# Reshaping a nanobody's interface with TnpB

An asparagine sits in a loop of the IS66 family insertion sequence element accessory protein TnpB, a polar residue amid leucines and a proline. This loop and the helix beside it formed most of the site on the target where a designed nanobody was modelled. Computation, not experiment, supplied every structure here and every verdict on whether a change strengthened binding, weakened it or left it alone.

Target sequence: MILSSAIRAYVYAEAVDMRKSIDALGQIVAMSMGLNPLSGHVFVFIARRRDKAKLLVWDRHGFWVLYKRLERGRFADPARLAGNGIAMSELVAWLDGIDLSRVKRLPAVTASMVA

Starting nanobody: QVQLQESGGGLVMTGGSLRLSCAVSGRTSSIFIMAWFRQAPGKEREFVSGMFLSTHFIYSADSVKDRFTISRDKTKNTVYLQMNSLKPEDTAVYYCAALLNRSAAYIREVSEFDYWGQGTQVTVSS

Computed backbone of the complex, before any changes:
């Protein structure tokens, strides 16, 4: 699966029952998050115990769900990630157990406002 | 380039049902989302229910999701809002709207919708 720098990950702030269907997760994206589930962006749902995560992704023809269960430990608290989305590199780091609140980023370079 | 016209509004008793229609014409193949919004007197226009025309996904405000159903008849280029179990708080002017931008990040915001109908009044009496 190819991830571009234009694709963002949006983390849902509330815990989600991992038994929810693709349609139920898409409804959360559309109604609770107010976002476009067909955008090609990644939508992240986390279990109450933070040992499981589902990633919902639209791919031209359908939805993918990537489901990760930790056999030990917990994902870092997602509450700080909720909001305007994070870069895909940040999502990958978080899925590896990295606490993003302690990560330094390179300074952004301001691009043209015409586009 | 897209024209929308609502119909089917009127007066209905609490607990009753009503079906709104939105006739869609012009460049209809460019539409990504069709949605219904409503505006009660003195209030901001608010999202009611929407559907993606390329999939089976629909999405609705929590206050109406068990009572209102958006649907489409492709052969007639018409979008419907079936409203059941109507309440006085459902009284509003109802608008259909079209969103064309397939890359839109926000899909419930009035500012994201490109074309609007003129509105149809729904009045629910006790």
């Amino acid at each position: 699966m190819i991830l571009s720098s234009a694709i963002r990950a949006y983390v849902y702030a509330e815990a989600v029952d991992m038994r929810k269907s693709i349609d139920a997760l898409g409804q959360i994206v559309a109604m609770s998050m107010g976002l476009n589930p067909l955008s090609g962006h990644v939508f992240v749902f986390i279990a109450r115990r933070r040992d499981k995560a589902k990633l919902l992704v639209w791919d031209r023809h359908g939805f993918w769900v990537l489901y990760k269960r930790l056999e030990r430990g917990r994902f870092a608290d997602p509450a700080r990630l909720a909001g305007n989305g994070i870069a895909m590199s940040e999502l990958v780091a978080w899925l590896d157990g990295i606490d993003l609140s302690r990560v330094k980023r390179l300074p952004a370079v301001t691009a043209s406002m015409v586009a | 380039q897209v024209q929308l016209q609502e119909s089917g509004g009127g007066l209905v008793m609490t607990g009753g049902s009503l079906r709104l229609s939105c006739a869609v014409s012009g460049r209809t193949s460019s539409i990504f989302i069709m949605a219904w919004f409503r505006q009660a007197p003195g209030k901001e226009r608010e999202f009611v229910s929407g559907m993606f025309l390329s999939t089976h996904f629909i999405y609705s405000a929590d206050s109406v999701k068990d009572r209102f159903t958006i649907s489409r008849d492709k052969t007639k280029n018409t979008v419907y809002l079936q409203m059941n179990s109507l309440k006085p708080e459902d009284t509003a002017v109802y608008y259909c709207a079209a969103l064309l931008n397939r890359s839109a990040a926000y899909i419930r915001e009035v500012s994201e919708f490109d074309y609007w109908g003129q509105g149809t009044q729904v009045t629910v009496s006790s």

Residues are numbered sequentially along each chain, not by an antibody scheme. In the starting model, the nanobody's CDR3 loop formed backbone hydrogen bonds to that asparagine, Asn36, while aromatic side chains from CDR1 and CDR2 lay against the target's loop and helix. Each mutant was made from, and compared with, the best design so far, called the parent sequence.

## 1. Glutamine at 107

The first mutant had glutamine in place of the nanobody's Ile107, a CDR3 residue that rested against the target's Ala30, Leu35 and Asn36. The result was a large predicted loss, and the mutant could not be placed on the target with confidence. A polar amide was probably a poor substitute for a compact hydrocarbon on this mostly nonpolar patch.

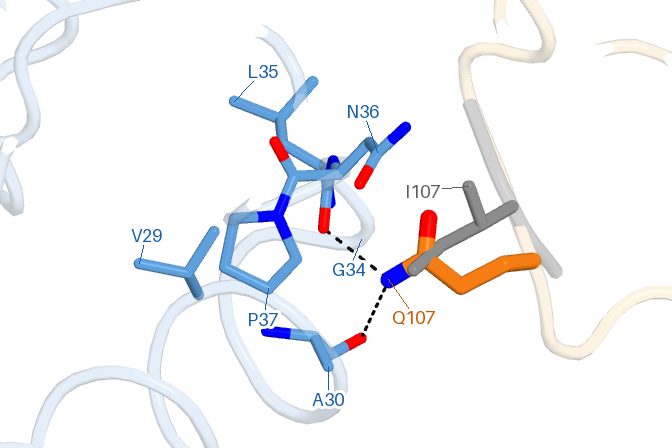
Glutamine (orange) in place of Ile107 (gray), with target residues including Ala30, Leu35 and Asn36 in blue. These views use one predicted model apiece and draw its polar contacts as dashes; the text goes by what most predictions agree on, which may be fewer bonds.

## 2. Asparagine at 57, glutamine at 107

Glutamine in place of Ile107 returned, now with asparagine in place of Phe57, a CDR2 ring that touched the target's Asp23, Gly26, Pro37 and Phe63. The pair was predicted to destabilize the complex severely, and no reliable binding arrangement emerged. Since glutamine alone had already been very costly, this revealed little about position 57.

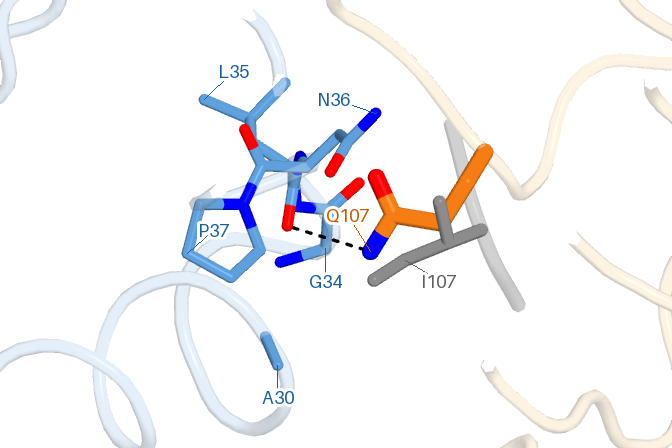
Glutamine in place of Ile107, near the target's Ala30 and Gly34 through Pro37.

## 3. Lysine at 108

Lysine went in place of Arg108, a CDR3 residue that hydrogen-bonded to the backbone of the target's Met31 and lay against Met31 and Gly34. This change was expected to enhance affinity greatly, and the mutant became the parent sequence.

Lysine kept the hydrogen bond and the Gly34 contact but stopped packing against Met31, while the neighboring Ile107 gained a contact with Gly34. The slimmer side chain, still positively charged, may have let CDR3 settle closer to the target's loop.

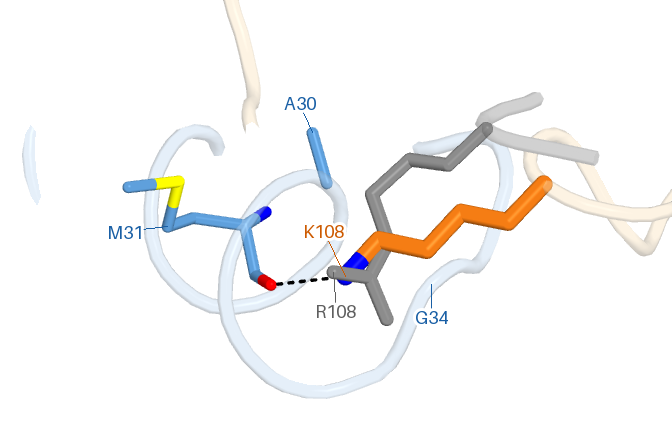
Lysine in place of Arg108, beside the target's Ala30, Met31 and Gly34.

## 4. Valine at 58

This mutant carried valine in place of Ile58, a CDR2 residue whose backbone hydrogen-bonded to the target's Gln27. The change was predicted to be harmless but no real improvement, so the parent sequence stayed. The bond survived, presumably because a main-chain interaction had little need of the extra side-chain carbon.

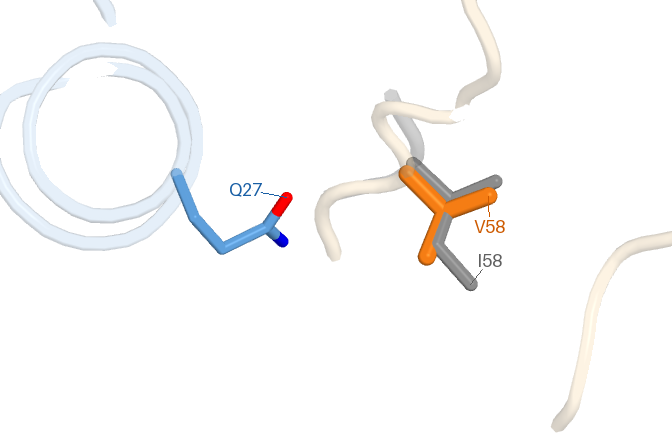
Valine in place of Ile58, next to the target's Gln27.

## 5. Leucine at 103, tyrosine at 108

Two CDR3 changes came together: leucine in place of Ser103, which only grazed the target's Asn36 and Ser39, and tyrosine in place of Lys108, which engaged Met31 and Gly34. They were expected to hurt badly, and the model gave no dependable complex. A bulky ring may have fitted poorly where flexible, charged side chains had served, but the leucine could also have been responsible.

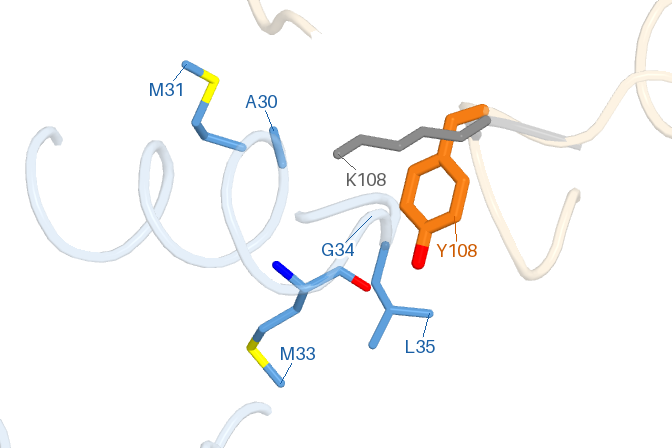
Tyrosine in place of Lys108, laid onto the parent's pose near the target's Met31 and Gly34.

## 6. Histidine at 103, tyrosine at 107

Histidine in place of the lightly engaged Ser103 was paired with tyrosine in place of Ile107. That isoleucine now touched the target's Ala30, Gly34, Leu35 and Asn36, and shared a main-chain hydrogen bond with Gly34. A large predicted loss followed, with the nanobody's position left uncertain. Crowding at 107 was a plausible cause, although this mutant could not separate the two changes.

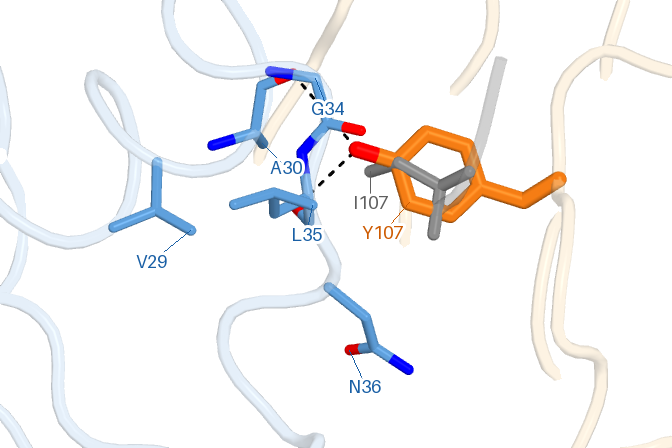
Tyrosine in place of Ile107, among the target's Val29, Ala30, Leu35 and Asn36.

## 7. Leucine at 107

Leucine in place of Ile107 moved a single methyl branch in the side chain lying between the target's Ala30 and Asn36. It was predicted to be very harmful.

Leucine retained only the Asn36 contact. The nanobody's Ala105 and Lys108 lost their hydrogen bonds to the target, and its Lys65 left Met31, although its Phe52 gained a contact with Ala30. Hydrophobicity alone was apparently insufficient: isoleucine's shape seemed to hold the surrounding stretch of CDR3 in position.

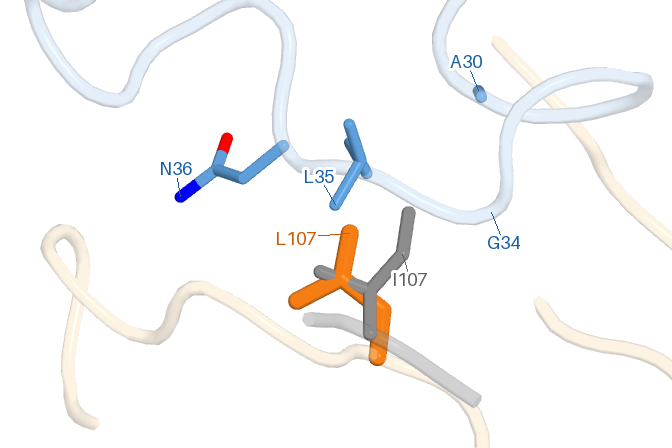
Leucine in place of Ile107, with the target's Ala30, Gly34, Leu35 and Asn36.

## 8. Tyrosine at 32

Tyrosine in place of Phe32 added a hydroxyl to a CDR1 ring that leaned on the target's Asn36 and Leu38. The change was expected to reduce affinity sharply.

Tyrosine hydrogen-bonded to Asn36 but gave up the old packing. In CDR2, Phe52 gained a contact with Asn36, but Phe57 lost the target's Asp23 and Gln27, and Ile58 lost its hydrogen bond. Accommodating the hydroxyl may have shifted the nanobody away from the helix.

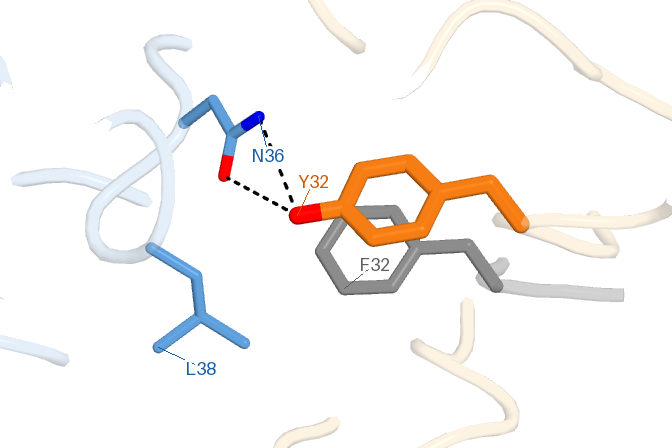
Tyrosine in place of Phe32, beside the target's Asn36 and Leu38.

## 9. Tyrosine at 107

Here tyrosine in place of Ile107 came alone, at the contact with the target's Ala30 and Gly34 through Asn36. It was predicted to destabilize the complex greatly, and no trustworthy placement was found. Tyrosine therefore sufficed for a loss like that of mutant 6, probably because its ring was too large for the space.

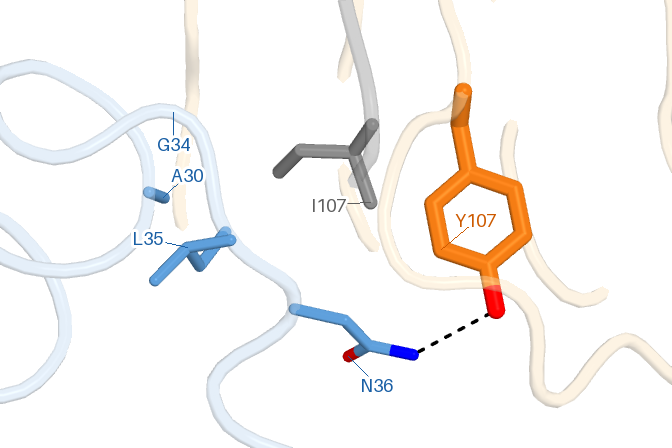
Tyrosine in place of Ile107, near the target's Ala30 and Gly34 through Asn36.

## 10. Aspartate at 54, tryptophan at 106

This mutant had aspartate in place of Ser54, a CDR2 residue that brushed the target's Leu38, and tryptophan in place of Tyr106, a CDR3 residue resting on Leu35. The combination was expected to hurt.

Tryptophan kept the Leu35 contact, but aspartate found no consistent partner. The nanobody's Thr55 came off Leu38, and its Phe57 traded Asp23 and Pro37 for Ala30. That pattern suggested a disturbed CDR2, though neither change was tested alone.

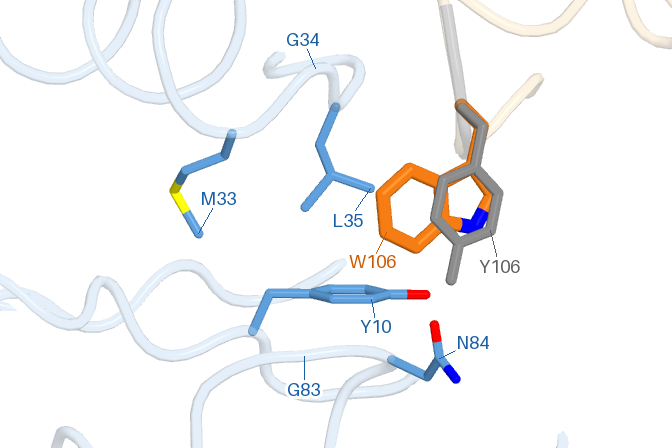
Tryptophan in place of Tyr106, with target residues including Tyr10, Gly34 and Leu35.

## 11. Arginine at 59 and 106

Arginine went in place of both Tyr59, which covered the target's Ala30 and Met31 from CDR2, and Tyr106, which touched Leu35. The predicted loss was large, and the model did not settle on a clear complex. Putting positive charges against nonpolar surfaces was a likely problem, but each position's share remained unknown.

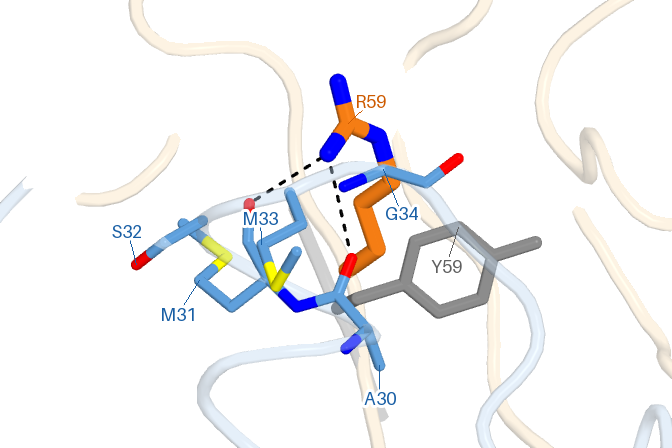
Arginine in place of Tyr59, along the target's Ala30 through Gly34.

## 12. Tryptophan at 59, aspartate at 107

Tryptophan in place of Tyr59 accompanied aspartate in place of Ile107. Both old residues touched the target's Ala30, with tyrosine also reaching Met31 and isoleucine the loop. Together the changes were predicted to be highly harmful, leaving no credible binding geometry. Burying a carboxylate at 107 could explain this, whatever the tryptophan did.

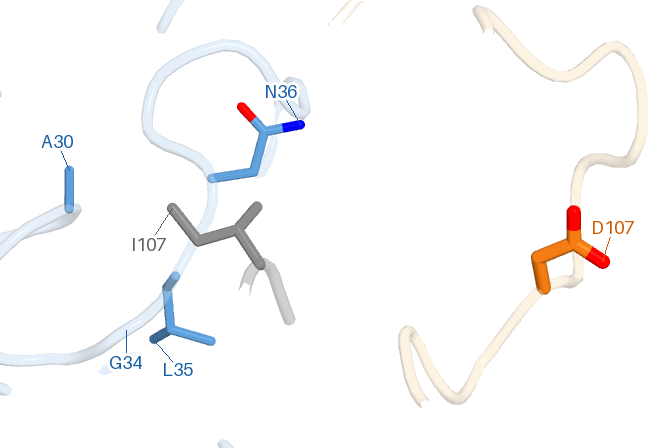
Aspartate in place of Ile107, laid onto the parent's pose beside the target's Ala30, Leu35 and Asn36.

## 13. Glutamine at 57, valine at 108

Glutamine in place of Phe57 came with valine in place of Lys108. The ring had spanned the target's Asp23, Gly26, Gln27, Pro37 and Phe63, while lysine had met Met31 and Gly34. The pair was expected to reduce affinity greatly, and the structure was too uncertain to interpret. Losing either the broad ring or lysine's reach could have been responsible.

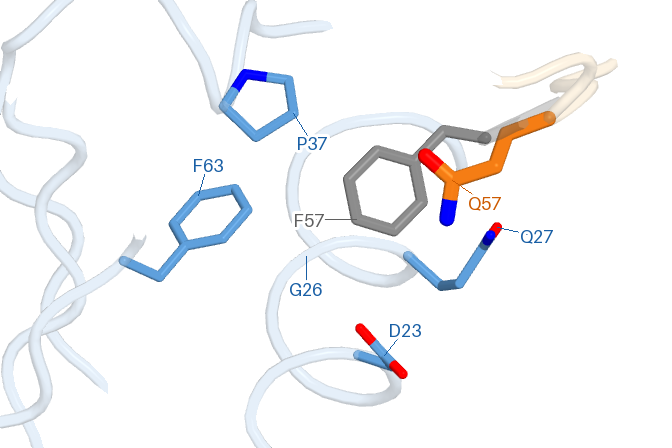
Glutamine in place of Phe57, among the target's Asp23, Gly26, Gln27, Pro37 and Phe63.

## 14. Isoleucine at 57

The sole change was isoleucine in place of Phe57, whose ring bridged the target's helix, Pro37 and Phe63. This brought a large predicted loss. Isoleucine reached only Gly26 and Phe63, suggesting that a smaller, branched hydrocarbon could not cover the same surface. Glycine leaves a helix's backbone exposed, which often suits a flat ring.

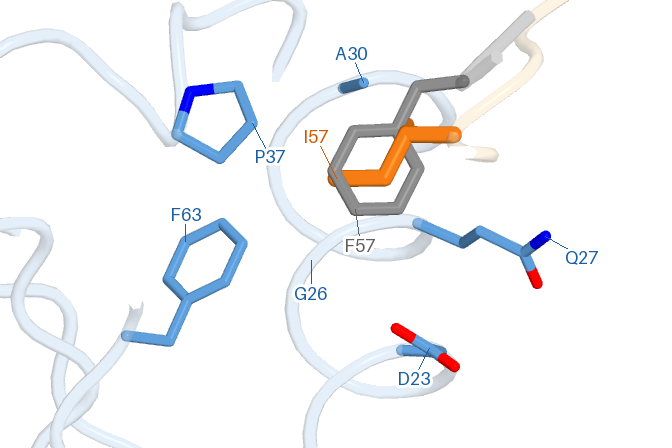
Isoleucine in place of Phe57, with target residues including Gly26, Pro37 and Phe63.

## 15. Glutamate at 106, valine at 107

Glutamate in place of Tyr106 and valine in place of Ile107 altered neighbors that both touched the target's Leu35. They were predicted to destabilize the complex.

Glutamate merely skimmed Gly34, while valine held Ala30 and Asn36 but lost Gly34 and Leu35. Contacts shifted elsewhere too, including loss of the nanobody's Ile58 hydrogen bond. The setback was milder than with other replacements at 107, perhaps because valine branches next to the backbone as isoleucine does.

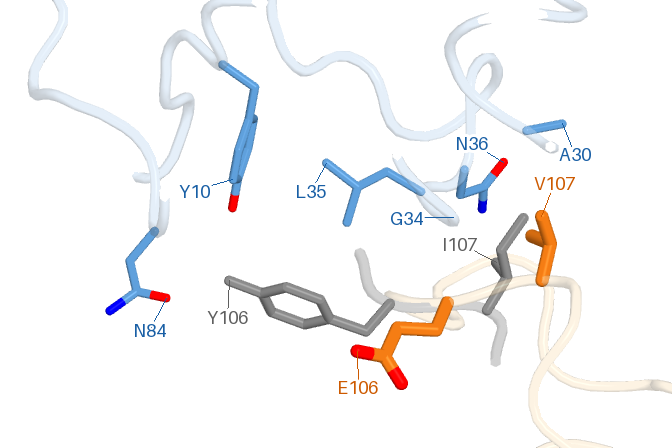
Glutamate in place of Tyr106 and valine in place of Ile107, near the target's Ala30, Gly34, Leu35 and Asn36.

## 16. Isoleucine at 105, asparagine at 106

This mutant put isoleucine in place of Ala105, which shared a main-chain hydrogen bond with the target's Asn36, and asparagine in place of Tyr106, which lay on Leu35. The outcome was a predicted gain, and both changes entered the parent sequence.

Isoleucine preserved the hydrogen bond and reached the target's Tyr10, Leu35 and Phe43, whereas asparagine made only glancing contact with Gly34 and Leu35. Covering a hydrophobic patch beyond alanine's reach was a plausible explanation, although the changes were not separated.

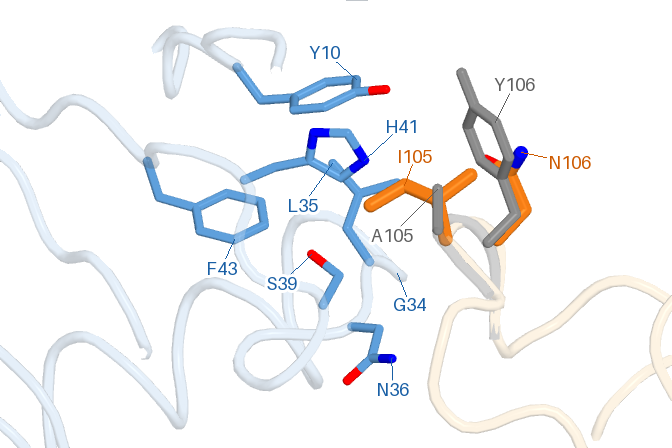
Isoleucine in place of Ala105 and asparagine in place of Tyr106, with the target's Tyr10, Leu35, Asn36 and Phe43.

## 17. Threonine at 57

Threonine went in place of Phe57, which still contacted the target's Asp23, Gly26, Gln27, Pro37 and Phe63. The change was expected to hurt severely. Only a faint contact with Gln27 remained there, and the nanobody's Thr55 lost Leu38. Like isoleucine, threonine was probably too small to stand in for the ring.

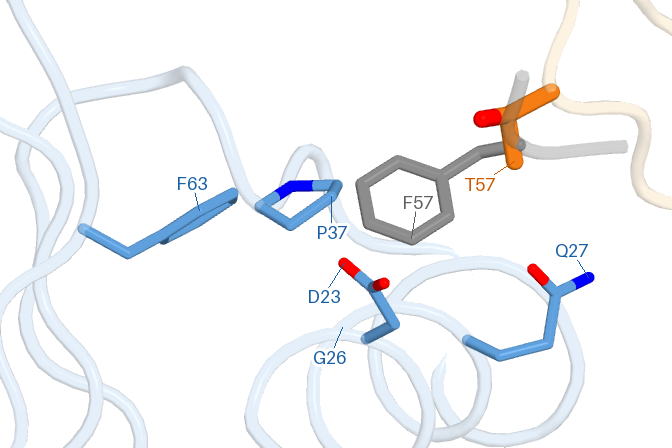
Threonine in place of Phe57, with the target's Asp23, Gly26, Gln27, Pro37 and Phe63.

## 18. Tyrosine at 58, leucine at 105

Tyrosine in place of Ile58 was combined with leucine in place of Ile105. Ile58 had bonded to the target's Gln27 through its backbone, while Ile105 had bonded to Asn36 and touched Tyr10, Leu35 and Phe43. The pair was predicted to be helpful and was carried forward.

Both backbone bonds persisted. Tyrosine added packing against Gln27 and Met31, and leucine kept Tyr10 and Leu35 but not Phe43. The nanobody's Phe57 gained Leu38, while its Lys65 contact and Lys108 hydrogen bond with Met31 disappeared. Broader coverage of the helix may have outweighed those losses, but neither change could be credited alone.

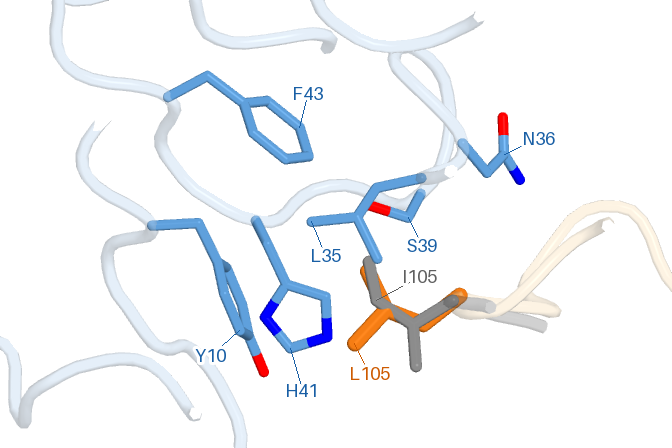
Leucine in place of Ile105, near the target's Tyr10, Leu35, Asn36 and Phe43.

## The resulting nanobody

Mutant 18 was the best design overall. It differed from the start by Tyr58, Leu105, Asn106 and Lys108, and combined a large predicted gain with a confidently modelled interface.

Final sequence: QVQLQESGGGLVMTGGSLRLSCAVSGRTSSIFIMAWFRQAPGKEREFVSGMFLSTHFYYSADSVKDRFTISRDKTKNTVYLQMNSLKPEDTAVYYCAALLNRSALNIKEVSEFDYWGQGTQVTVSS

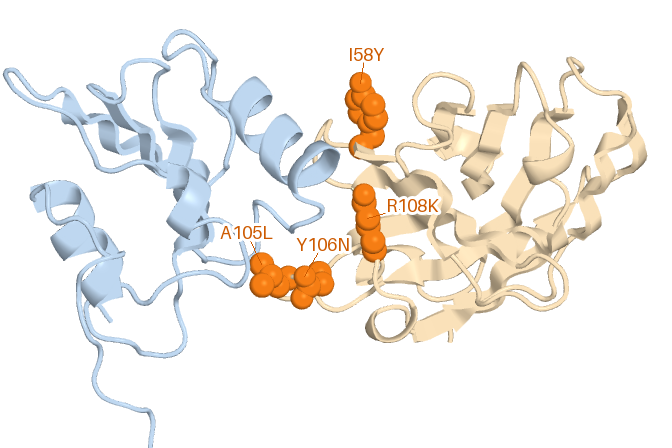
The whole final complex, with the target pale blue, the nanobody pale orange and side chains that differ from the start as orange spheres.

## What this target wants from a binder

The predictions favored two closely fitted nonpolar anchors on the nanobody: phenylalanine at 57, spread from the target's helix to Pro37 and Phe63, and isoleucine at 107, between the target's Ala30 and the Asn36 loop. They also preferred phenylalanine to tyrosine at 32. Around these, the best design kept CDR3 backbone hydrogen bonds to Asn36, along with packing from its own Phe52, Thr55 and Tyr59, none of which was changed in isolation.

At 108, lysine was strongly favored over arginine, the only gain traced to a single change. Leucine or isoleucine at 105, facing the target's Tyr10 and Leu35, and tyrosine at 58, facing Gln27 and Met31, appeared in favorable pairs. Position 106 did not need a ring when 105 was enlarged.

The predictions argued against smaller, nonaromatic side chains at 57 and against polar, aromatic or differently branched ones at 107. More tentatively, they disfavored new charges along this largely nonpolar surface, which were tried only in pairs. They also warned against trading established packing for a new hydrogen bond, as tyrosine did at 32.